Changing an antibody Fv against an ABM domain protein

The binder covers a surface where a helical stretch runs beside a patch of strands and a loop, mixing nonpolar side chains with arginines and a glutamate. That surface belongs to an ABM domain-containing protein from Pseudomonadota. Every structure and outcome described here is a computational prediction, and none has been measured.

Target sequence: MTAMNVVHMRVKPGKEDDYVRLHQEMDIRSMPGGRNFWLIRSGERSFVVVGEWDSLEAMANARPAMVANLDKLRPLLEDLGGGRGLTEPWSGEVSLHVKP

Starting antibody Fv: VH: QVQLQESGPGLVKPSETLSLTCTVSGGSISSKNVLWGWIRQPPGKGLEWIGSIKNKEKTDYNPSLKSRVTISVDTSKNQFSLKMNSMTAADTAVYYCARNEEKKKKKKKKKDNDYFKYWGQGTLVTVSS VL: QSALTQPPSVSGAPGQRVAISCTGSSAKTFGFSLVHWYQQLPRTAPKLLIYGFKKRPSGVPDRFSGSQSGTSASLVITGLQPEDEADYFCQSLIGFDNHMVFGTGTKVTVL

Structure prediction before any mutation:
């Protein structure tokens, strides 16, 4: 069952280009069971990472690598406030996929 | 084959420091990539993770307890220990030490070992005057 | 205040099927780590029952099975036996932190 994760981050002022560059340098394709990855710019300093995975297990097994990549980004990130810290993630199995 | 045994006082006065020791047999406290943990259970209630130590010095603590908890290793005695400051009646519980499952298959990489396979029998610590 | 909620109790007759849910309070509890399950018989230490959401340690009968989806996980016991009367706890990590959390616990009663 295809799984996906969605992670919202806000970047410190002036660090937006560095943030995008670090994502371009990441070897996302080396994660077993990873399919597609997108970086969405949803505002001047607002970004959403979307990952598509073969399964929930594949995504969970990639956690150590995802944390290592996040560690590289932390210096560029602003706290989201309200106890959320530096990232606001969502994840799960795809319940419905409508193909054109 | 790996065995864990908790030891320490069964009674602690309020505001004092709890000191517990877990003695390891059938294995080494110095084993690499093995996680050693402390978990407690108030009578009739659920399990609460206190903290863990890996590679003799990398510690992680429950955020709600972090300000008063220290976990350390004594390699000469093959032990790891828990200190918890400022004890109150709410800290009365059975205290367990535990260890995760070590990987001996060399094909396994990127495996999560954030679960506890081996447990001590537990020791009741009562906080009372 | 556990981030993993379980029903306080479930019950079944011998031979029946029971299921125990483990629900995260946010998406940070699942999808980034796997759920594990422990059985605790009266007056004993917890025993690892399921790890990696579906794997059984040696000696655990195949009537115990686990699953994980979204912000929820489930432990299923089929062919319920009198010795299955115990407390059951789920356990996982929160988000990208090494903060371990146990579920609120479920008492299984065999009727």
């Amino acid at each position: 069952m295809t799984a996906m994760n969605v992670v919202h981050m806000r970047v410190k002022p002036g660090k937006e280009d560095d943030y995008v560059r670090l994502h371009q340098e990441m070897d996302i394709r080396s994660m077993p069971g990873g399919r597609n990855f997108w970086l969405i710019r949803s505002g001047e300093r607002s970004f959403v990472v979307v990952g598509e995975w073969d399964s929930l297990e594949a995504m969970a097994n990639a956690r150590p690598a995802m944390v290592a990549n996040l560690d590289k980004l932390r210096p560029l990130l602003e706290d989201l406030g309200g106890g959320r810290g530096l990232t606001e993630p969502w994840s799960g199995e795809v319940s419905l996929h409508v193909k054109p | 084959q790996v065995q864990l045994q908790e030891s320490g006082p069964g009674l602690v006065k309020p505001s004092e420091t709890l000191s517990l020791t877990c003695t390891v047999s059938g294995g080494s406290i110095s084993s690499k990539n093995v996680l050693w943990g402390w978990i407690r259970q108030p009578p009739g209630k659920g399990l609460e993770w206190i903290g863990s130590i890996k590679n003799k010095e990398k510690t992680d603590y429950n955020p709600s307890l972090k300000s008063r908890v220290t976990i350390s290793v004594d390699t000469s005695k093959n032990q790891f220990s828990l200190k918890m400051n400022s004890m109150t009646a709410a800290d009365t519980a059975v205290y367990y030490c535990a260890r995760n499952e070590e990987k001996k298959k060399k094909k396994k990489k990127k495996k999560d070992n954030d679960y506890f396979k081996y447990w001590g029998q537990g020791t009741l610590v009562t906080v009372s005057s | 205040q556990s981030a993993l909620t379980q029903p306080p109790s479930v019950s079944g007759a011998p031979g029946q099927r029971v299921a125990i849910s483990c629900t995260g309070s946010s998406a940070k509890t699942f999808g980034f780590s796997l759920v594990h399950w422990y059985q605790q018989l009266p007056r004993t230490a917890p025993k690892l029952l399921i790890y990696g959401f579906k794997k059984r340690p040696s000696g655990v009968p195949d009537r115990f099975s686990g699953s994980q989806s979204g912000t929820s996980a489930s432990l299923v016991i089929t062919g319920l036996q009198p010795e299955d009367e115990a407390d059951y706890f789920c356990q996982s990590l929160i988000g990208f932190d090494n903060h371990m959390v146990f579920g609120t616990g479920t008492k299984v009663t065999v009727l």

Binder residues are marked HC (heavy chain) or LC (light chain), and unmarked residues belong to the target. Numbering is sequential along each chain and follows no antibody scheme. At the start, CDR-L1 reaches across P89, W90 and S91, CDR-L2 meets E57, and CDR-L3 lies against R63, V67 and L70. Each candidate is made from, and compared with, the template, which is the best design so far.

What does HC D112N do in CDR-H3? The modelled interface improves, and this candidate becomes the template. The aspartate has no steady contact, whereas the asparagine grazes A60, N61 and P64. Elsewhere, the LC G31 backbone gains a hydrogen bond to R63, and LC F32 and LC L34 reach V7 and E57, respectively. A neutral amide may settle against the helix more easily than a carboxylate.

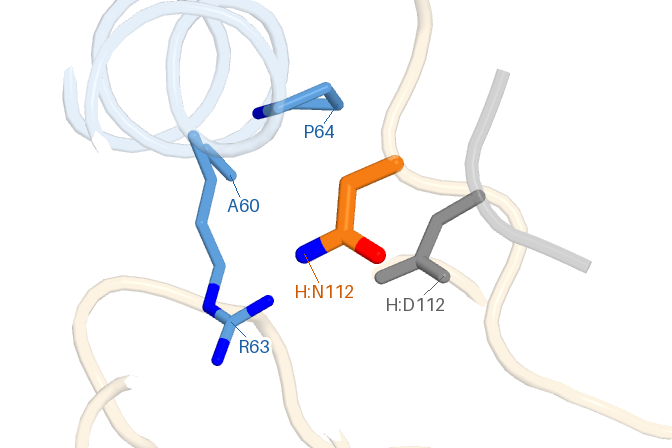
HC D112N near A60, R63 and P64, with the old side chain gray, the new one orange and target residues blue. Throughout, dashed lines are the polar contacts of just the one model drawn; the text goes by what most predictions agree on, which may be fewer bonds.

How does LC D97Q fare in CDR-L3? The predicted effect is negative. In the template, the aspartate forms a salt bridge with R74 while its backbone bonds to R63. The glutamine candidate cannot be placed reliably on the target, so its contacts are unknown, but losing the negative charge is a plausible cause.

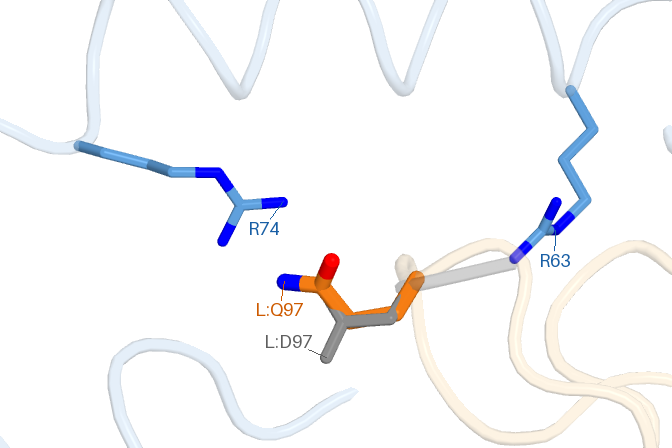
LC D97Q with R63 and R74.

What follows from LC L34A in CDR-L1? The modelled interface deteriorates. Leucine rests against L56, E57 and A60, while alanine only brushes A60, and the bond from LC G31 to R63 disappears. Small gains by LC F30 and LC F53 do not compensate, suggesting that this end of the helix needs a sizeable nonpolar partner.

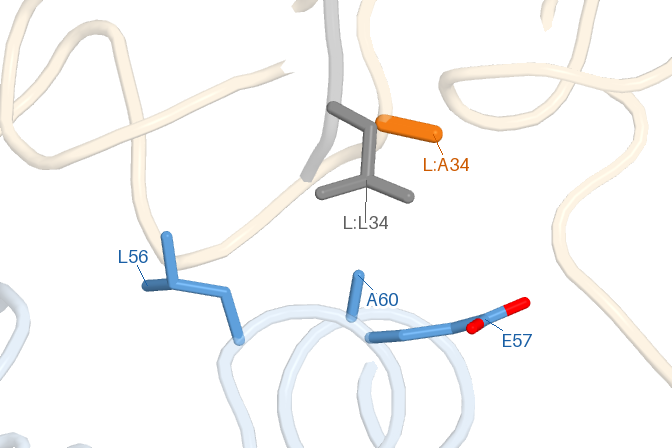
LC L34A with L56, E57 and A60.

What happens with LC G31A, also in CDR-L1? The prediction is essentially unchanged, and the template stays. Alanine keeps the backbone bond to R63 and adds packing against P89, and HC N112 gains a backbone bond to N61. However, LC F32 trades V7, P89 and S91 for R63, so gains and losses may cancel.

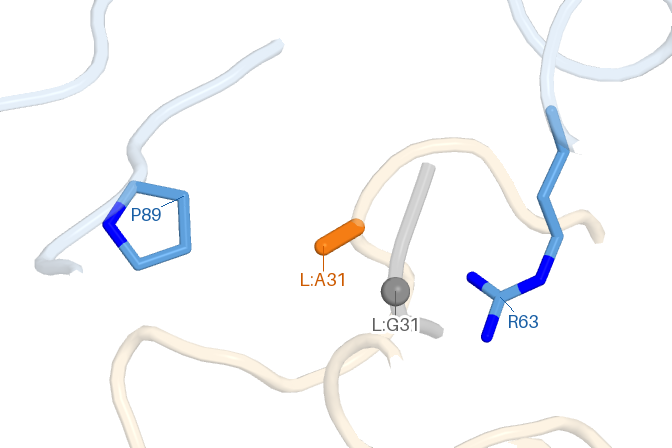
LC G31A with R63 and P89.

What about HC K110Y + LC G31A + LC F32A? The predicted effect is positive, and all three changes enter the template. In CDR-H3, a lysine without steady contacts becomes a tyrosine that skims P32, N61 and A62. LC A31 again reaches P89. LC F32 gives up broad packing on N5, V7, M59, M66, P89 and S91, and its replacement bonds to S91 through the backbone. HC N112 engages A60 and N61, and the LC F96 backbone bonds to R74, although LC N98 loses a bond to R63. Removing the ring may let the loops settle differently, but no single change can take the credit.

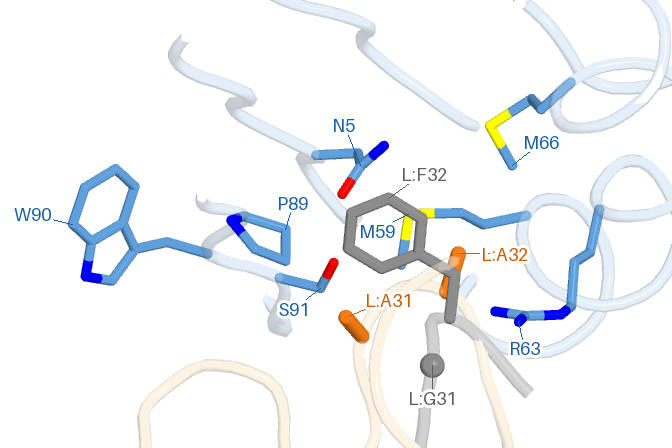
LC F32A and LC G31A amid N5, M59, R63, M66, P89, W90 and S91.

Where does LC K28W + LC S33M + LC G95W lead? The modelled interface deteriorates sharply, with no dependable pose. In the template, LC K28 bonds to the R84 backbone and lies against R84 and P89, LC S33 grazes A60 and R63, and the LC G95 backbone bonds to R63. Crowding is plausible, especially where tryptophan replaces glycine, but the three effects cannot be separated.

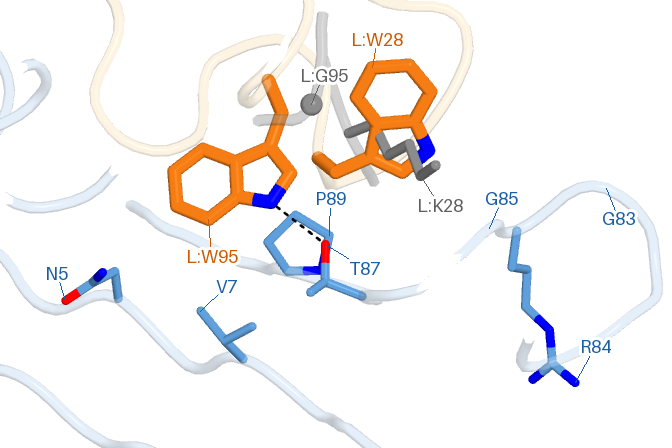
LC G95W and LC K28W near N5, V7, R84, G85, T87 and P89.

What is the effect of LC S33T + LC D97L? It is predicted to be negative. Threonine touches A60 and R63 as lightly as serine does. Leucine is close to aspartate in shape but uncharged, and the salt bridge to R74 gives way to faint contact with R63 and R74. That loss is the likelier cause.

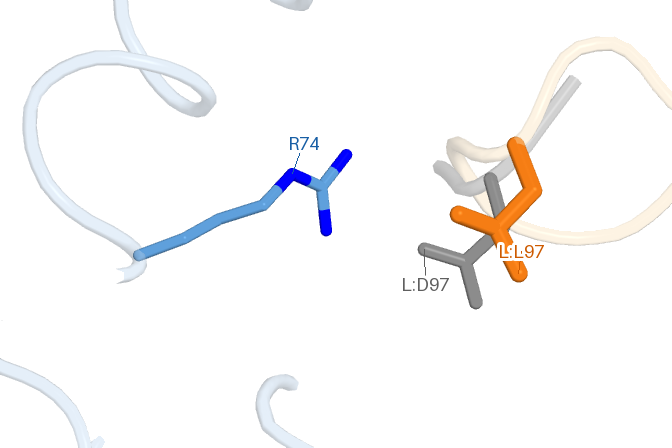
LC D97L beside R74.

How does LC A32R + LC D97S turn out? The predicted effect is strongly negative, and no trustworthy pose emerges. The template's alanine bonds to S91 through its backbone, and its aspartate pairs with R74. Adding a long positive side chain near R63 while removing a negative one may suit this arginine-bearing surface poorly.

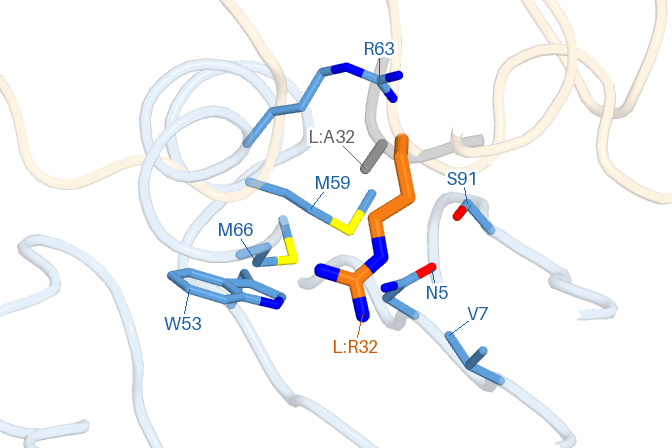
LC A32R, laid onto the template's pose, among N5, V7, W53, M59, R63, M66 and S91.

And LC D97S alone? The modelled interface deteriorates greatly. Serine makes a backbone bond to R63 but cannot form the R74 salt bridge, and HC N112 loses its packing on A60. This change therefore suffices for a large loss without LC A32R. Glutamine, leucine and serine differ in size and polarity but all lack the charge, which points to charge as the requirement.

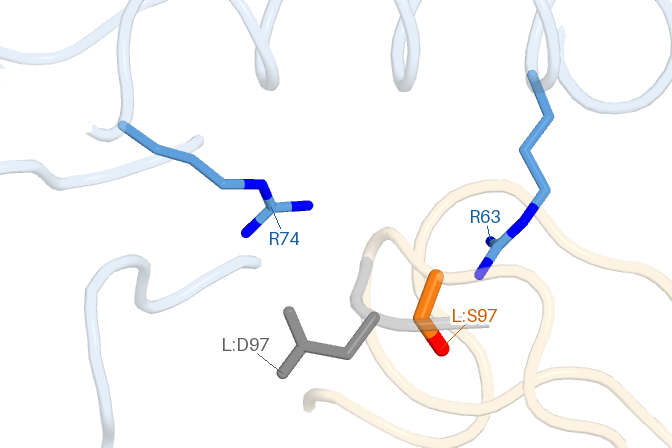
LC D97S with R63 and R74.

What comes of HC N112S + LC A31T? The predicted effect is negative. The shorter serine gives up asparagine's packing on A60 and backbone bond to N61, and merely brushes N61. Threonine preserves alanine's contacts with R63 and P89, and LC F30 gains a backbone bond to S91. The visible loss is on the heavy chain, though threonine's branched side chain could also contribute.

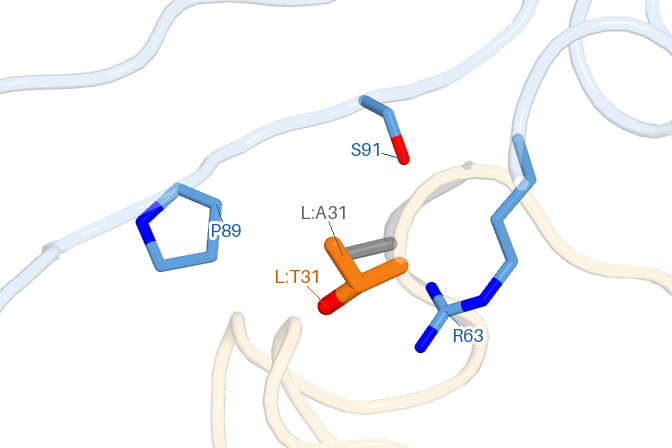
LC A31T with R63, P89 and S91.

How does the model respond to HC Y110F + HC N112G + LC L34P? The interface deteriorates severely. Phenylalanine, like tyrosine, only skims the helix, while glycine loses asparagine's hold on A60 and N61. Proline keeps A60 but lets go of L56 and E57, and the salt bridge from LC K54 to E57 disappears. Despite scattered gains at S91, M59 and A60, the combined losses along the helix probably dominate.

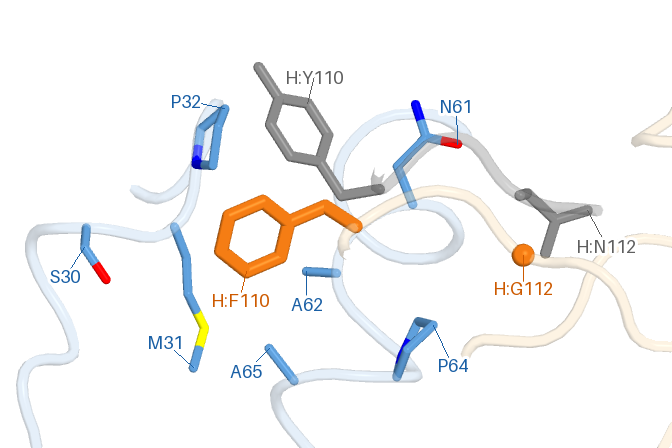
HC Y110F and HC N112G near P32, N61, A62, P64 and A65.

What does LC G95S do in CDR-L3? The modelled interface deteriorates. Both residues bond to R63 through the backbone, so the contacts offer no explanation. The loop may need glycine's flexibility or lack room for a side chain, which would also fit the tryptophan candidate.

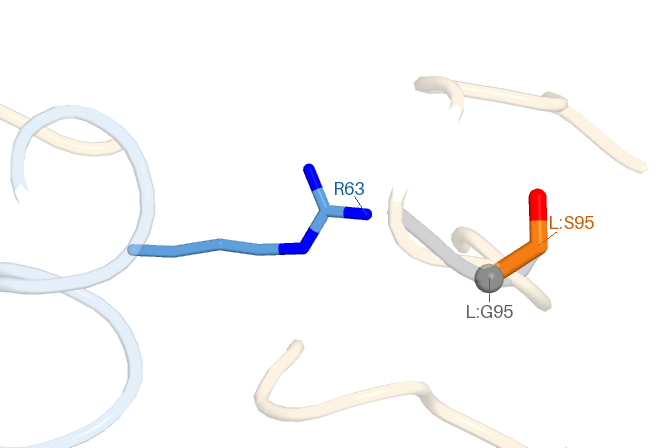
LC G95S beside R63.

What results from LC A27W + LC F30Y + LC N98E? The predicted effect is negative. Tryptophan exchanges alanine's packing on W90 for R84, E88 and P89, and tyrosine grazes S91 just as phenylalanine does. Glutamate turns light contact with R63 and V67 into a salt bridge and firmer packing. Leaving W90 may be costly, but the contacts do not settle the cause, and a new salt bridge evidently guarantees nothing.

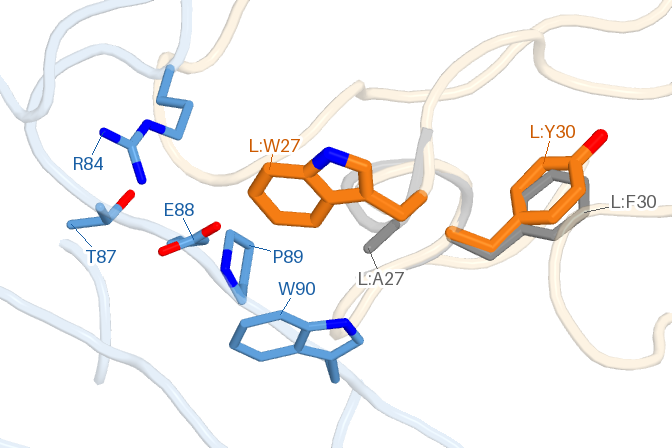
LC A27W and LC F30Y near R84, T87, E88, P89 and W90.

How does HC E102D + LC K55H compare? The modelled interface improves, and both changes join the template. Neither acid at HC 102 touches the target steadily. In CDR-L2, histidine hydrogen-bonds to E57, where lysine has no steady contact. Meanwhile HC N112 loses its packing on A60 and bond to N61, and LC F53 leaves E57. The histidine bond is the most visible explanation, although an indirect effect of the shorter acid remains possible.

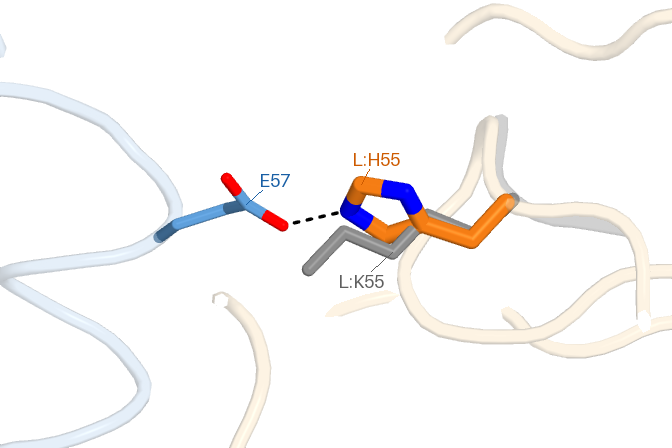
LC K55H beside E57.

What about LC F96Y in CDR-L3? The predicted effect is about neutral, so phenylalanine stays. Both rings nestle against V7, V67, L70 and P89, with a backbone bond to R74. Tyrosine adds a hydrogen bond to N5, and LC F30 gains one to S91, but LC A32 loses M66. The shared ring appears to do the main work.

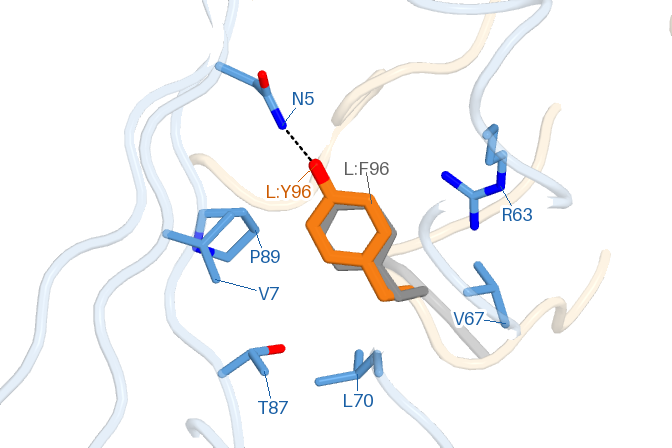
LC F96Y among N5, V7, R63, V67, L70, T87 and P89.

What happens with HC Y110F by itself? The modelled interface deteriorates. Tyrosine lightly touches E57, A60 and N61, while phenylalanine presses against E57. HC N112 swaps its bond to the A60 backbone for one to N61. The hydroxyl may suit this polar edge better than a bare ring, although it shows no steady hydrogen bond of its own.

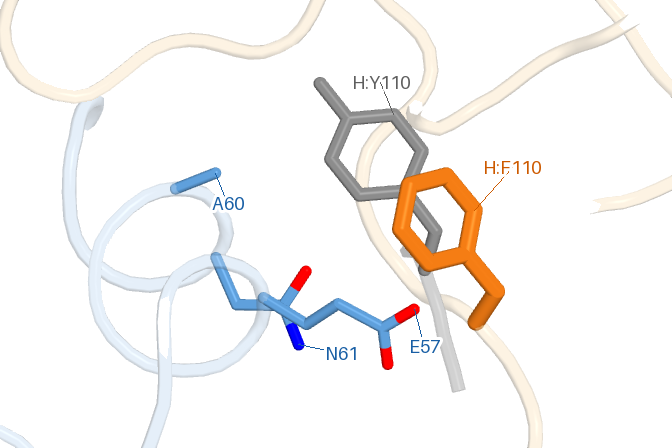
HC Y110F with E57, A60 and N61.

Where does HC Y110L + LC F30K leave the design? The predicted effect is strongly negative. Leucine, like phenylalanine, lies against E57, and HC N112 again loses its bond to A60. At LC 30, lysine replaces a faint touch on S91 with backbone bonding to it and packing on W90, and LC A32 gains M59 and R63. Yet LC A27 loses W90 and LC K28 loses P89. Lysine may displace its neighbours, compounding the loss of tyrosine.

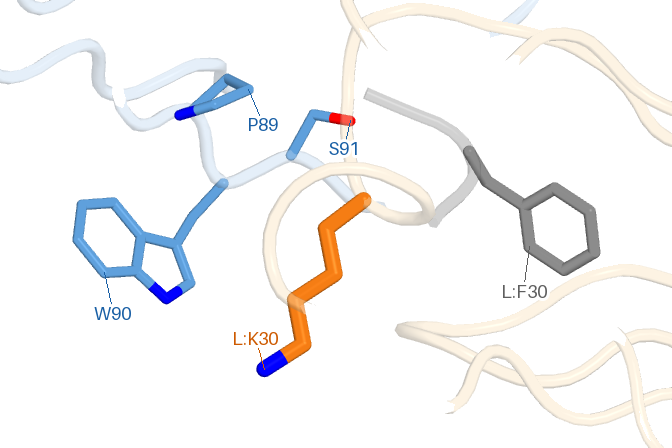
LC F30K with P89, W90 and S91, the template laid onto the new pose.

The best design overall carries HC E102D + HC K110Y + HC D112N + LC G31A + LC F32A + LC K55H. Its modelled interface is far better than the starting one and is predicted with confidence.

Final sequence: VH: QVQLQESGPGLVKPSETLSLTCTVSGGSISSKNVLWGWIRQPPGKGLEWIGSIKNKEKTDYNPSLKSRVTISVDTSKNQFSLKMNSMTAADTAVYYCARNEDKKKKKKKYKNNDYFKYWGQGTLVTVSS VL: QSALTQPPSVSGAPGQRVAISCTGSSAKTFAASLVHWYQQLPRTAPKLLIYGFKHRPSGVPDRFSGSQSGTSASLVITGLQPEDEADYFCQSLIGFDNHMVFGTGTKVTVL

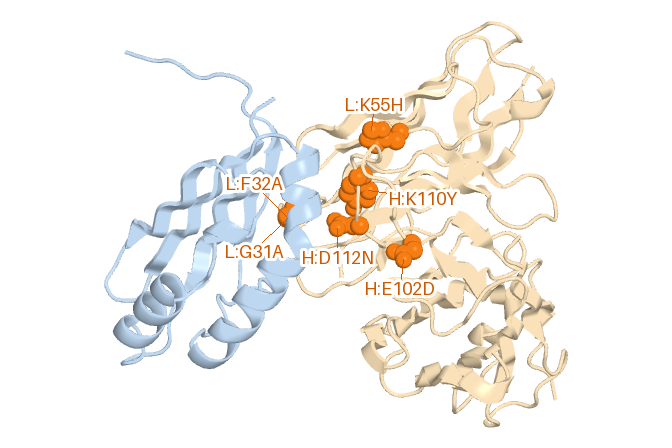
The whole final complex, with the target pale blue, the binder pale orange and side chains that differ from the start as orange spheres.

The predictions favor a binder whose light chain carries most of the interface. Their clearest preference is aspartate at LC 97, opposite R74. Beside it, they favor an aromatic ring at LC 96 for V7, V67, L70 and P89, and glycine at LC 95, whose backbone bonds to R63 while LC L93 packs against that arginine. Small residues at LC 31 and LC 32 work in combination, bonding to R63 and S91 through the backbone, while LC A27 and LC K28 cover W90, P89 and R84.

Along the helix, the predictions favor leucine at LC 34 against L56, E57 and A60, with histidine at LC 55 as a likely useful partner for E57. The heavy chain adds a polar edge, with tyrosine at HC 110, asparagine at HC 112, and the backbones of HC K109 and HC K111 bonding to N61. The models argue against neutralizing LC 97, enlarging LC 95, shrinking LC 34 or HC 112, putting a purely nonpolar side chain at HC 110, or gaining new contacts at the expense of established ones.